A binder for this site has to cover exposed nonpolar side chains while accommodating the acidic and basic ones set among them. The site is a helical surface on a nucleotidyltransferase domain-containing protein from a Thermoproteota archaeon.

Target sequence: MIEKLREVLEEEENVVVAYLYGSRARGDFHEKSDVDIAVLVRDLPSPEENPFYEVDLSLKLSRATGADVEVKVLNDKPLVFLCQVLRHGKLIISKDEGMRVKFEASTLDRCMDFRPFLETYNRIRERRMEWR

The starting design is an 85-residue minibinder that lays two helices against this surface.

Starting sequence: MSAEELLEELEFFLDKVDEYMRYYRRQSREVEERRRRRRDDDDDDDAAEDLVRAVFDRRLERFKKRKDRLESEINAFRDELRKSQ

All structures and binding outcomes here are computed rather than measured. Each round makes substitutions in the current lead, the best design so far. Residues belong to the binder unless identified as the target's.

## Round 1: two arginines

R62→H/R69→A replaces two helix 2 arginines, neither in steady contact with the target. It would seem that the pair leaves predicted affinity far higher, and the variant becomes the current lead. H62 rests against target D109 and hydrogen-bonds to it, F63 also gains that aspartate as a partner, and Y20 reaches target L108. A69 makes no lasting contact, but neither substitution is tested alone.

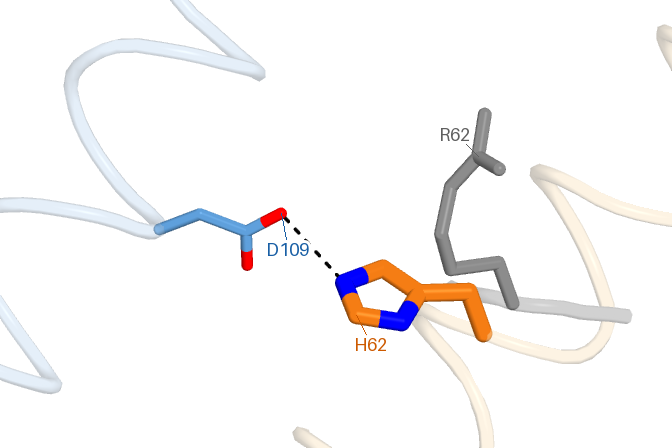
R62→H beside target D109, with the old side chain gray, the new one orange and the target blue. Dashes in these pictures mark polar contacts in a single prediction; the text counts only contacts that most of the models share.

## Round 2: positions 9 and 66

E9→D/R66→Y shortens a glutamate that grazes target R87 and replaces an arginine that forms salt bridges with target D109 and D113, hydrogen-bonds to the D109 backbone and leans on target M112. The modelled interaction is greatly weakened. No reliable pose emerges. Losing the arginine's charge pairing is a plausible cause, though D9 may contribute.

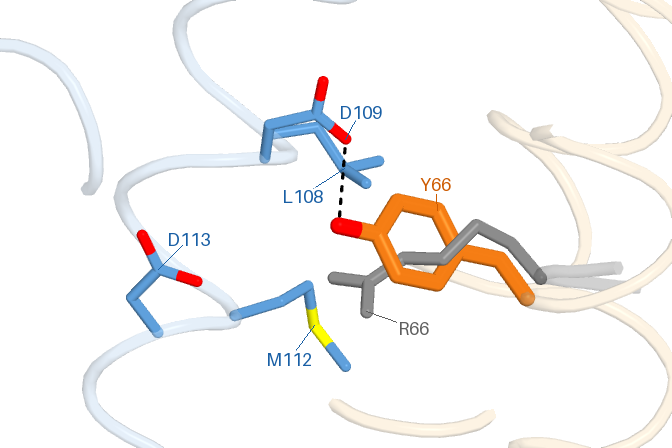
R66→Y with target L108, D109, M112 and D113.

## Round 3: positions 16 and 63

In K16→E/F63→M, the original lysine pairs with target E104 and touches target L108, while the phenylalanine covers target A105 and D109. Predicted affinity probably sinks far below the current lead's. The binder cannot be placed with confidence. A carboxylate facing target E104 may be repelled, and methionine may substitute poorly for a flat ring.

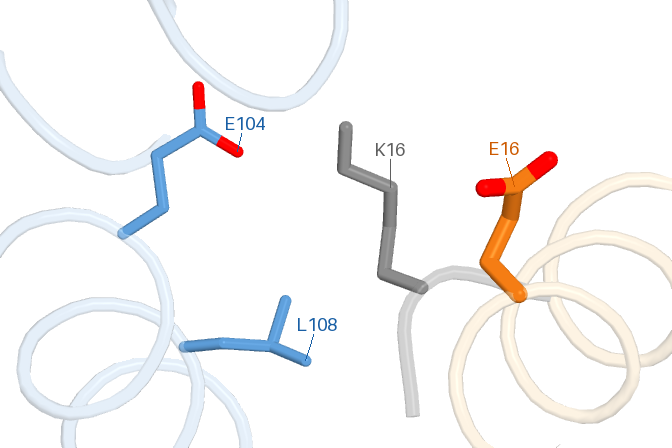
K16→E, laid onto the earlier pose, with target E104 and L108.

## Round 4: positions 23 and 66

Y23→I/R66→V removes a ring lying on target E97, G98 and V101, together with the arginine bridging target D109 and D113. One would expect this variant to bind much more weakly than the current lead. The pose shifts: I23 still meets target E97 and V101, but V66 has no steady partner and H62 loses its hydrogen bond. Valine presumably lacks both the reach and the charge for this acidic patch.

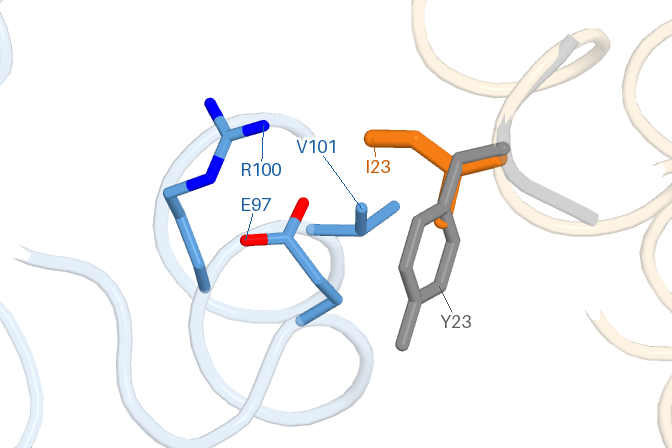
Y23→I with target E97, R100 and V101, the old binder laid onto the new pose.

## Round 5: positions 12 and 73

F12→Y/E73→A adds a hydroxyl to the ring against target L86 and R87 and trims a glutamate with no steady partner. The variant is predicted to bind less favorably than the current lead. Y12 hydrogen-bonds to the backbone of target L86 and A73 touches target F117, but R66 loses its salt bridge to target D113, and H62 and F63 stop pressing on target D109. Those losses may outweigh the gains.

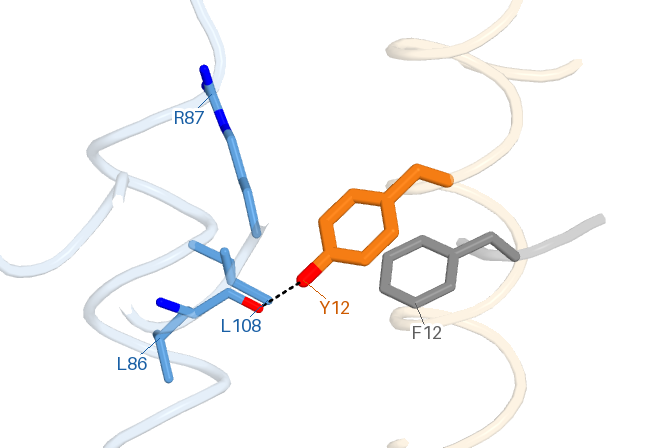
F12→Y with target L86, R87 and L108.

## Round 6: positions 10 and 12

L10→K/F12→L changes a leucine with no steady contact and the ring on target L86 and R87. It would seem that this leaves predicted affinity about where it was, and the current lead stays. K10 only brushes target E119, while L12 keeps target R87. K16 trades its salt bridge for contact with target L86, and E9 pairs with target R115, so gains and losses may cancel.

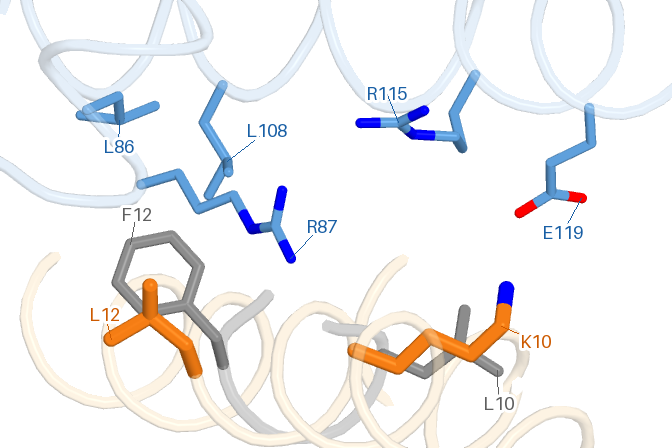
F12→L and L10→K with target L86, R87, L108, R115 and E119.

## Round 7: adjacent tyrosines

Y23→R/Y24→A replaces two helix 1 rings that share target V101, the first also touching target E97 and G98. The computed interaction is greatly weakened. No dependable pose remains to inspect, but a reasonable inference is that target V101 needs nonpolar cover, which arginine and alanine supply poorly.

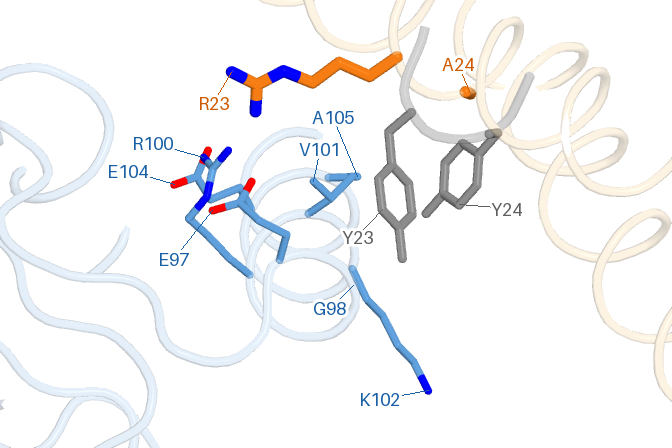
Y23→R and Y24→A around target E97, G98 and V101.

## Round 8: positions 24 and 62

Y24→L/H62→R alters a ring on target V101 and the histidine bonded to target D109. Predicted affinity probably falls far below the current lead's. Again the binder finds no convincing placement. Restoring arginine may undo the gain of round 1, although the lost tyrosine could share the blame.

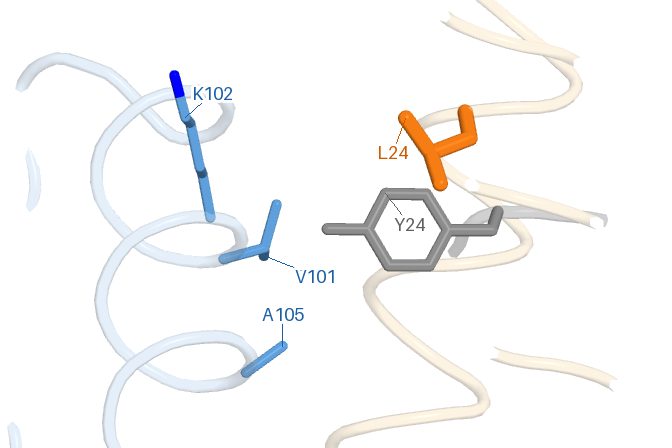
Y24→L with target V101, K102 and A105.

## Round 9: positions 13 and 20

F13→M/Y20→I replaces two helix 1 aromatics. F13 sits on target L108 and M112; Y20 spans target V101, E104, A105 and L108, hydrogen-bonding to the glutamate. One would expect this variant to bind more tightly, and it becomes the current lead, retaining H62 and A69. M13 keeps both old partners and adds target R115, whereas I20 touches only target A105. Flexible methionine may fit better, or isoleucine may relieve crowding; the two effects are not separated.

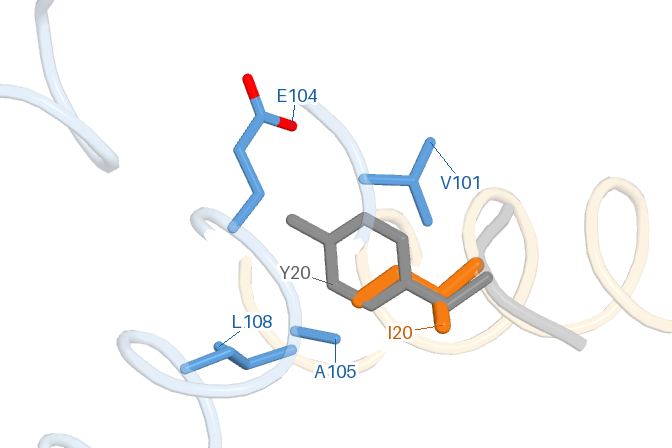
Y20→I with target V101, E104, A105 and L108.

## Round 10: positions 63 and 70

F63→L/L70→I changes the helix 2 residues lying on target A105 and D109, and on target M112, respectively. In the modelled complex, the variant binds far less favorably than the current lead. I70 still meets target M112, though V17 no longer does, and L63 has no steady contact. Leucine may be too small to fill the ring's place: conservative substitutions can still be costly.

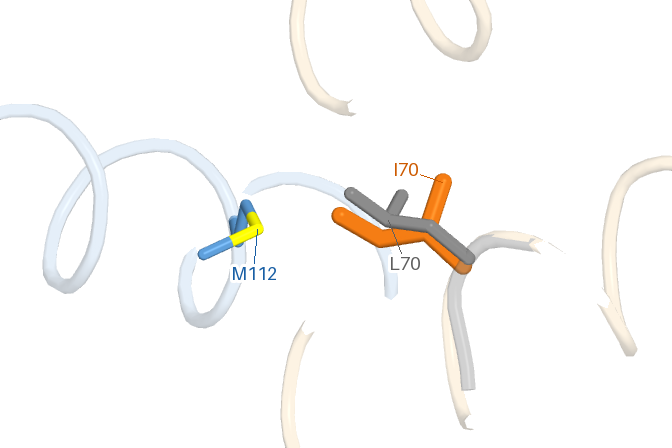
L70→I beside target M112.

## Round 11: positions 12 and 53

F12→W/R53→L enlarges the ring on target L86 and R87 and replaces an arginine without a steady partner. Predicted affinity would seem to stay where it was, and neither substitution is kept. L53 remains unengaged. W12 keeps the old contacts and gains target L108 as M13 loses it, which suggests an even exchange.

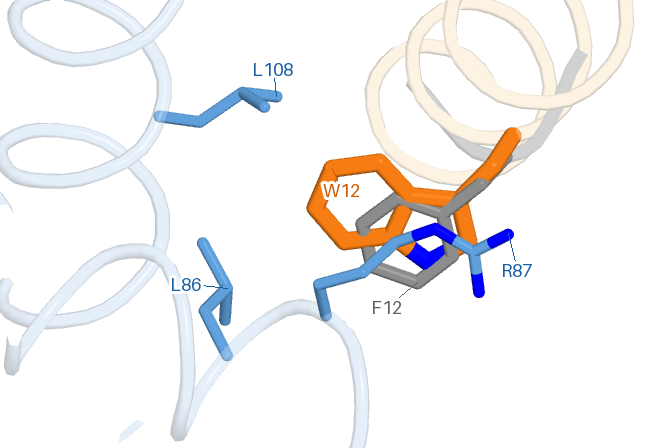
F12→W with target L86, R87 and L108.

## Round 12: positions 24 and 26

Y24→L/R26→I replaces a ring on target V101 and an arginine paired with target E97. The modelled interaction is weakened. Neither new side chain holds a contact, so this end of helix 1 probably suffers from giving up both packing and a salt bridge.

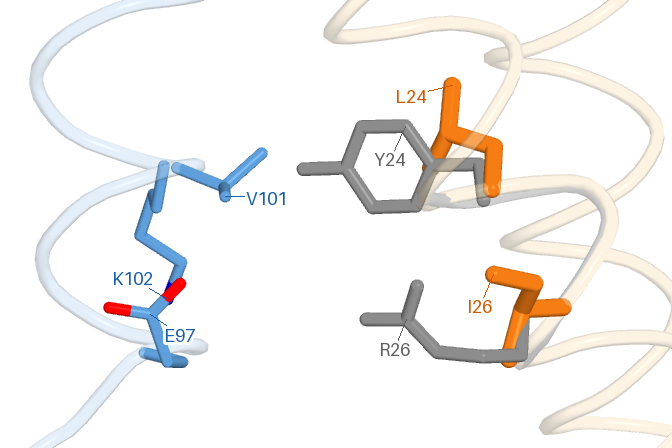
Y24→L and R26→I with target E97, V101 and K102.

## Round 13: positions 13 and 19

M13→A/E19→D shortens the methionine on target L108, M112 and R115 and the glutamate paired with target R100. Predicted affinity probably drops far below the current lead's. D19 preserves the salt bridge, but A13 scarcely reaches target L108 and V17 loses target M112. Lost nonpolar packing is the likelier explanation.

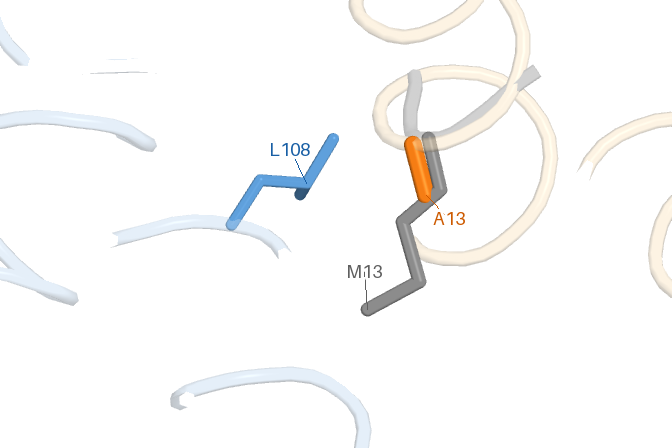
M13→A beside target L108, the old binder laid onto the new pose.

## Round 14: positions 6 and 66

L6→E/R66→E replaces a leucine skimming target E119 and the arginine engaging target D109, M112 and D113. One would expect much weaker binding than the current lead's. E6 pairs with target R115 but lies near target E119; E66 keeps target M112 but faces the like charge of target D109. All three replacements of R66 remove its positive charge and accompany large losses, suggesting that the charge matters.

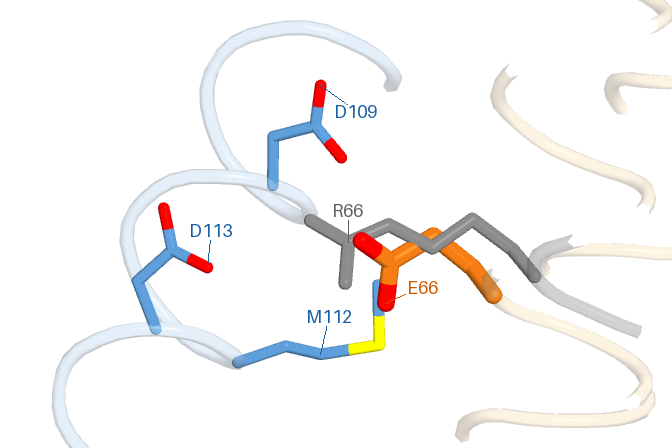
R66→E with target D109, M112 and D113.

## Round 15: positions 6 and 19

L6→F/E19→N enlarges the leucine near target E119 and neutralizes the partner of target R100. The variant is computed to bind less favorably than the current lead. Neither new residue makes a steady contact. The missing salt bridge may account for the decline, with the added ring offering nothing in return.

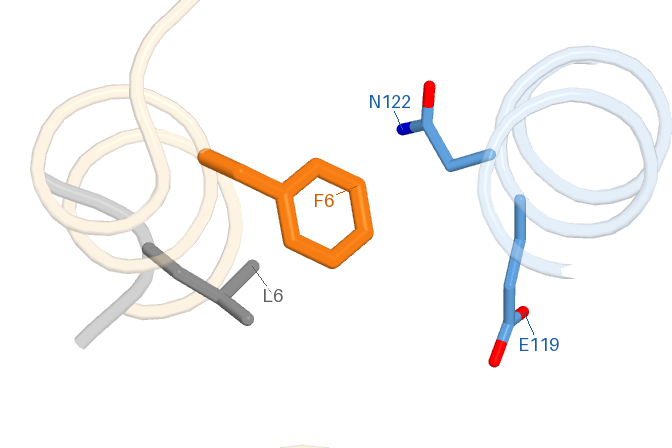
L6→F with target E119 and N122.

## Round 16: two glutamates

E8→R/E73→Y replaces one glutamate that grazes target R87 and another that now pairs with target R115. It would seem that this leaves predicted affinity lower. R8 has no steady partner, while Y73 settles on target F114 and F117 in a shifted pose. M13 loses target R115 and K16 loses target L108, so the aromatic contacts may come at the expense of existing ones.

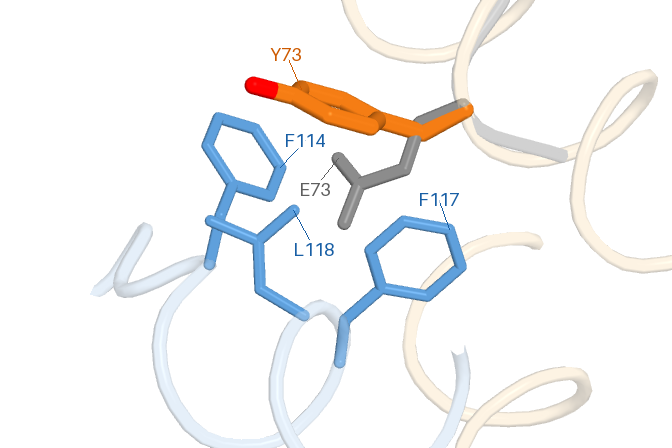
E73→Y with target F114, F117 and L118, the old binder laid onto the new pose.

## Round 17: positions 59 and 73

R59→M/E73→Y removes an arginine near the like charge of target K102, along with the glutamate paired with target R115. The computed interaction is weakened. M59 makes no lasting contact, Y73 lies on target F114 and L118, and the binder shifts, with the same losses at M13 and K16. The repetition suggests that Y73 draws it out of position.

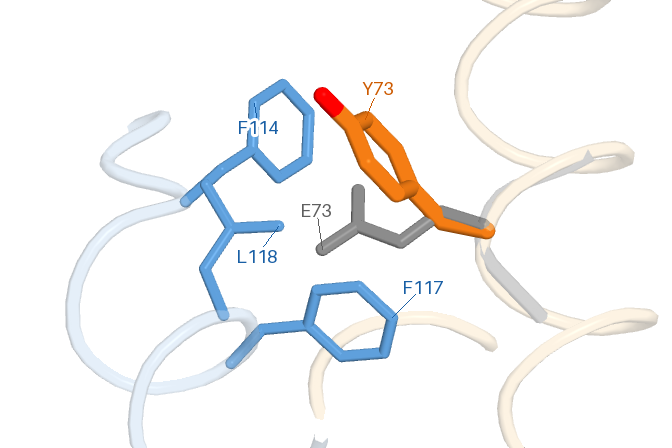
E73→Y near target F114, F117 and L118, with the old binder superposed on the new pose.

## Round 18: positions 13 and 62

M13→F/H62→R restores two starting residues, replacing the methionine on target L108, M112 and R115 and the histidine on target D109. Predicted affinity probably sinks far below the current lead's. Yet F13 touches target L108, C111, M112 and F117, and R62 forms a salt bridge with target D109. The contacts alone do not explain so large a loss.

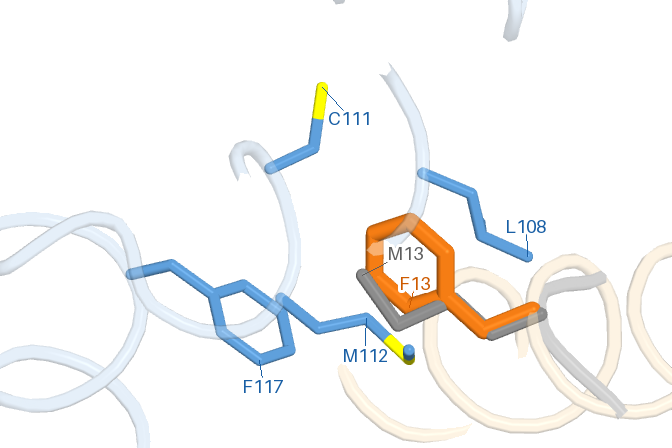
M13→F with target L108, C111, M112 and F117, the old binder laid onto the new pose.

## What the predictions favor

The best design comes from round 9 and carries F13→M/Y20→I/R62→H/R69→A. It is predicted to bind far better than the start, with a confidently modelled interface.

Final sequence: MSAEELLEELEFMLDKVDEIMRYYRRQSREVEERRRRRRDDDDDDDAAEDLVRAVFDRRLEHFKKRKDALESEINAFRDELRKSQ

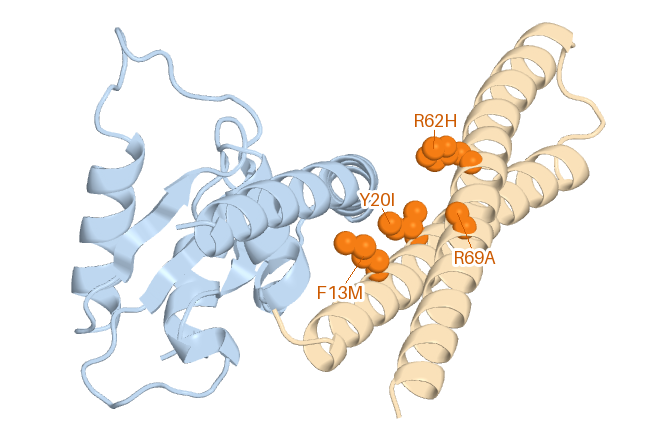
The final complex, with the target pale blue, the binder pale orange and side chains that differ from the start as orange spheres.

Because substitutions come in pairs, preferences at single positions remain inferences. On helix 2, the predictions favor histidine at 62, an aromatic ring at 63 and arginine at 66, all gathered around target D109, with leucine at 70 against target M112.

On helix 1, they favor methionine at 13 over target L108 and M112, together with isoleucine at 20, and tyrosines at 23 and 24 covering target V101. Position 12 appears to accept leucine or tryptophan, while the variant with the more polar tyrosine fares worse. Complementary charges surround this packing: K16, E19, R26 and E73 meet target E104, R100, E97 and R115, respectively.

The predictions argue against removing the positive charge at 66, returning arginine to 62, cutting 13 down to alanine, or giving up the rings at 23, 24 and 63. They also disfavor tyrosine at 73, whose new contacts come with a shift of the whole binder.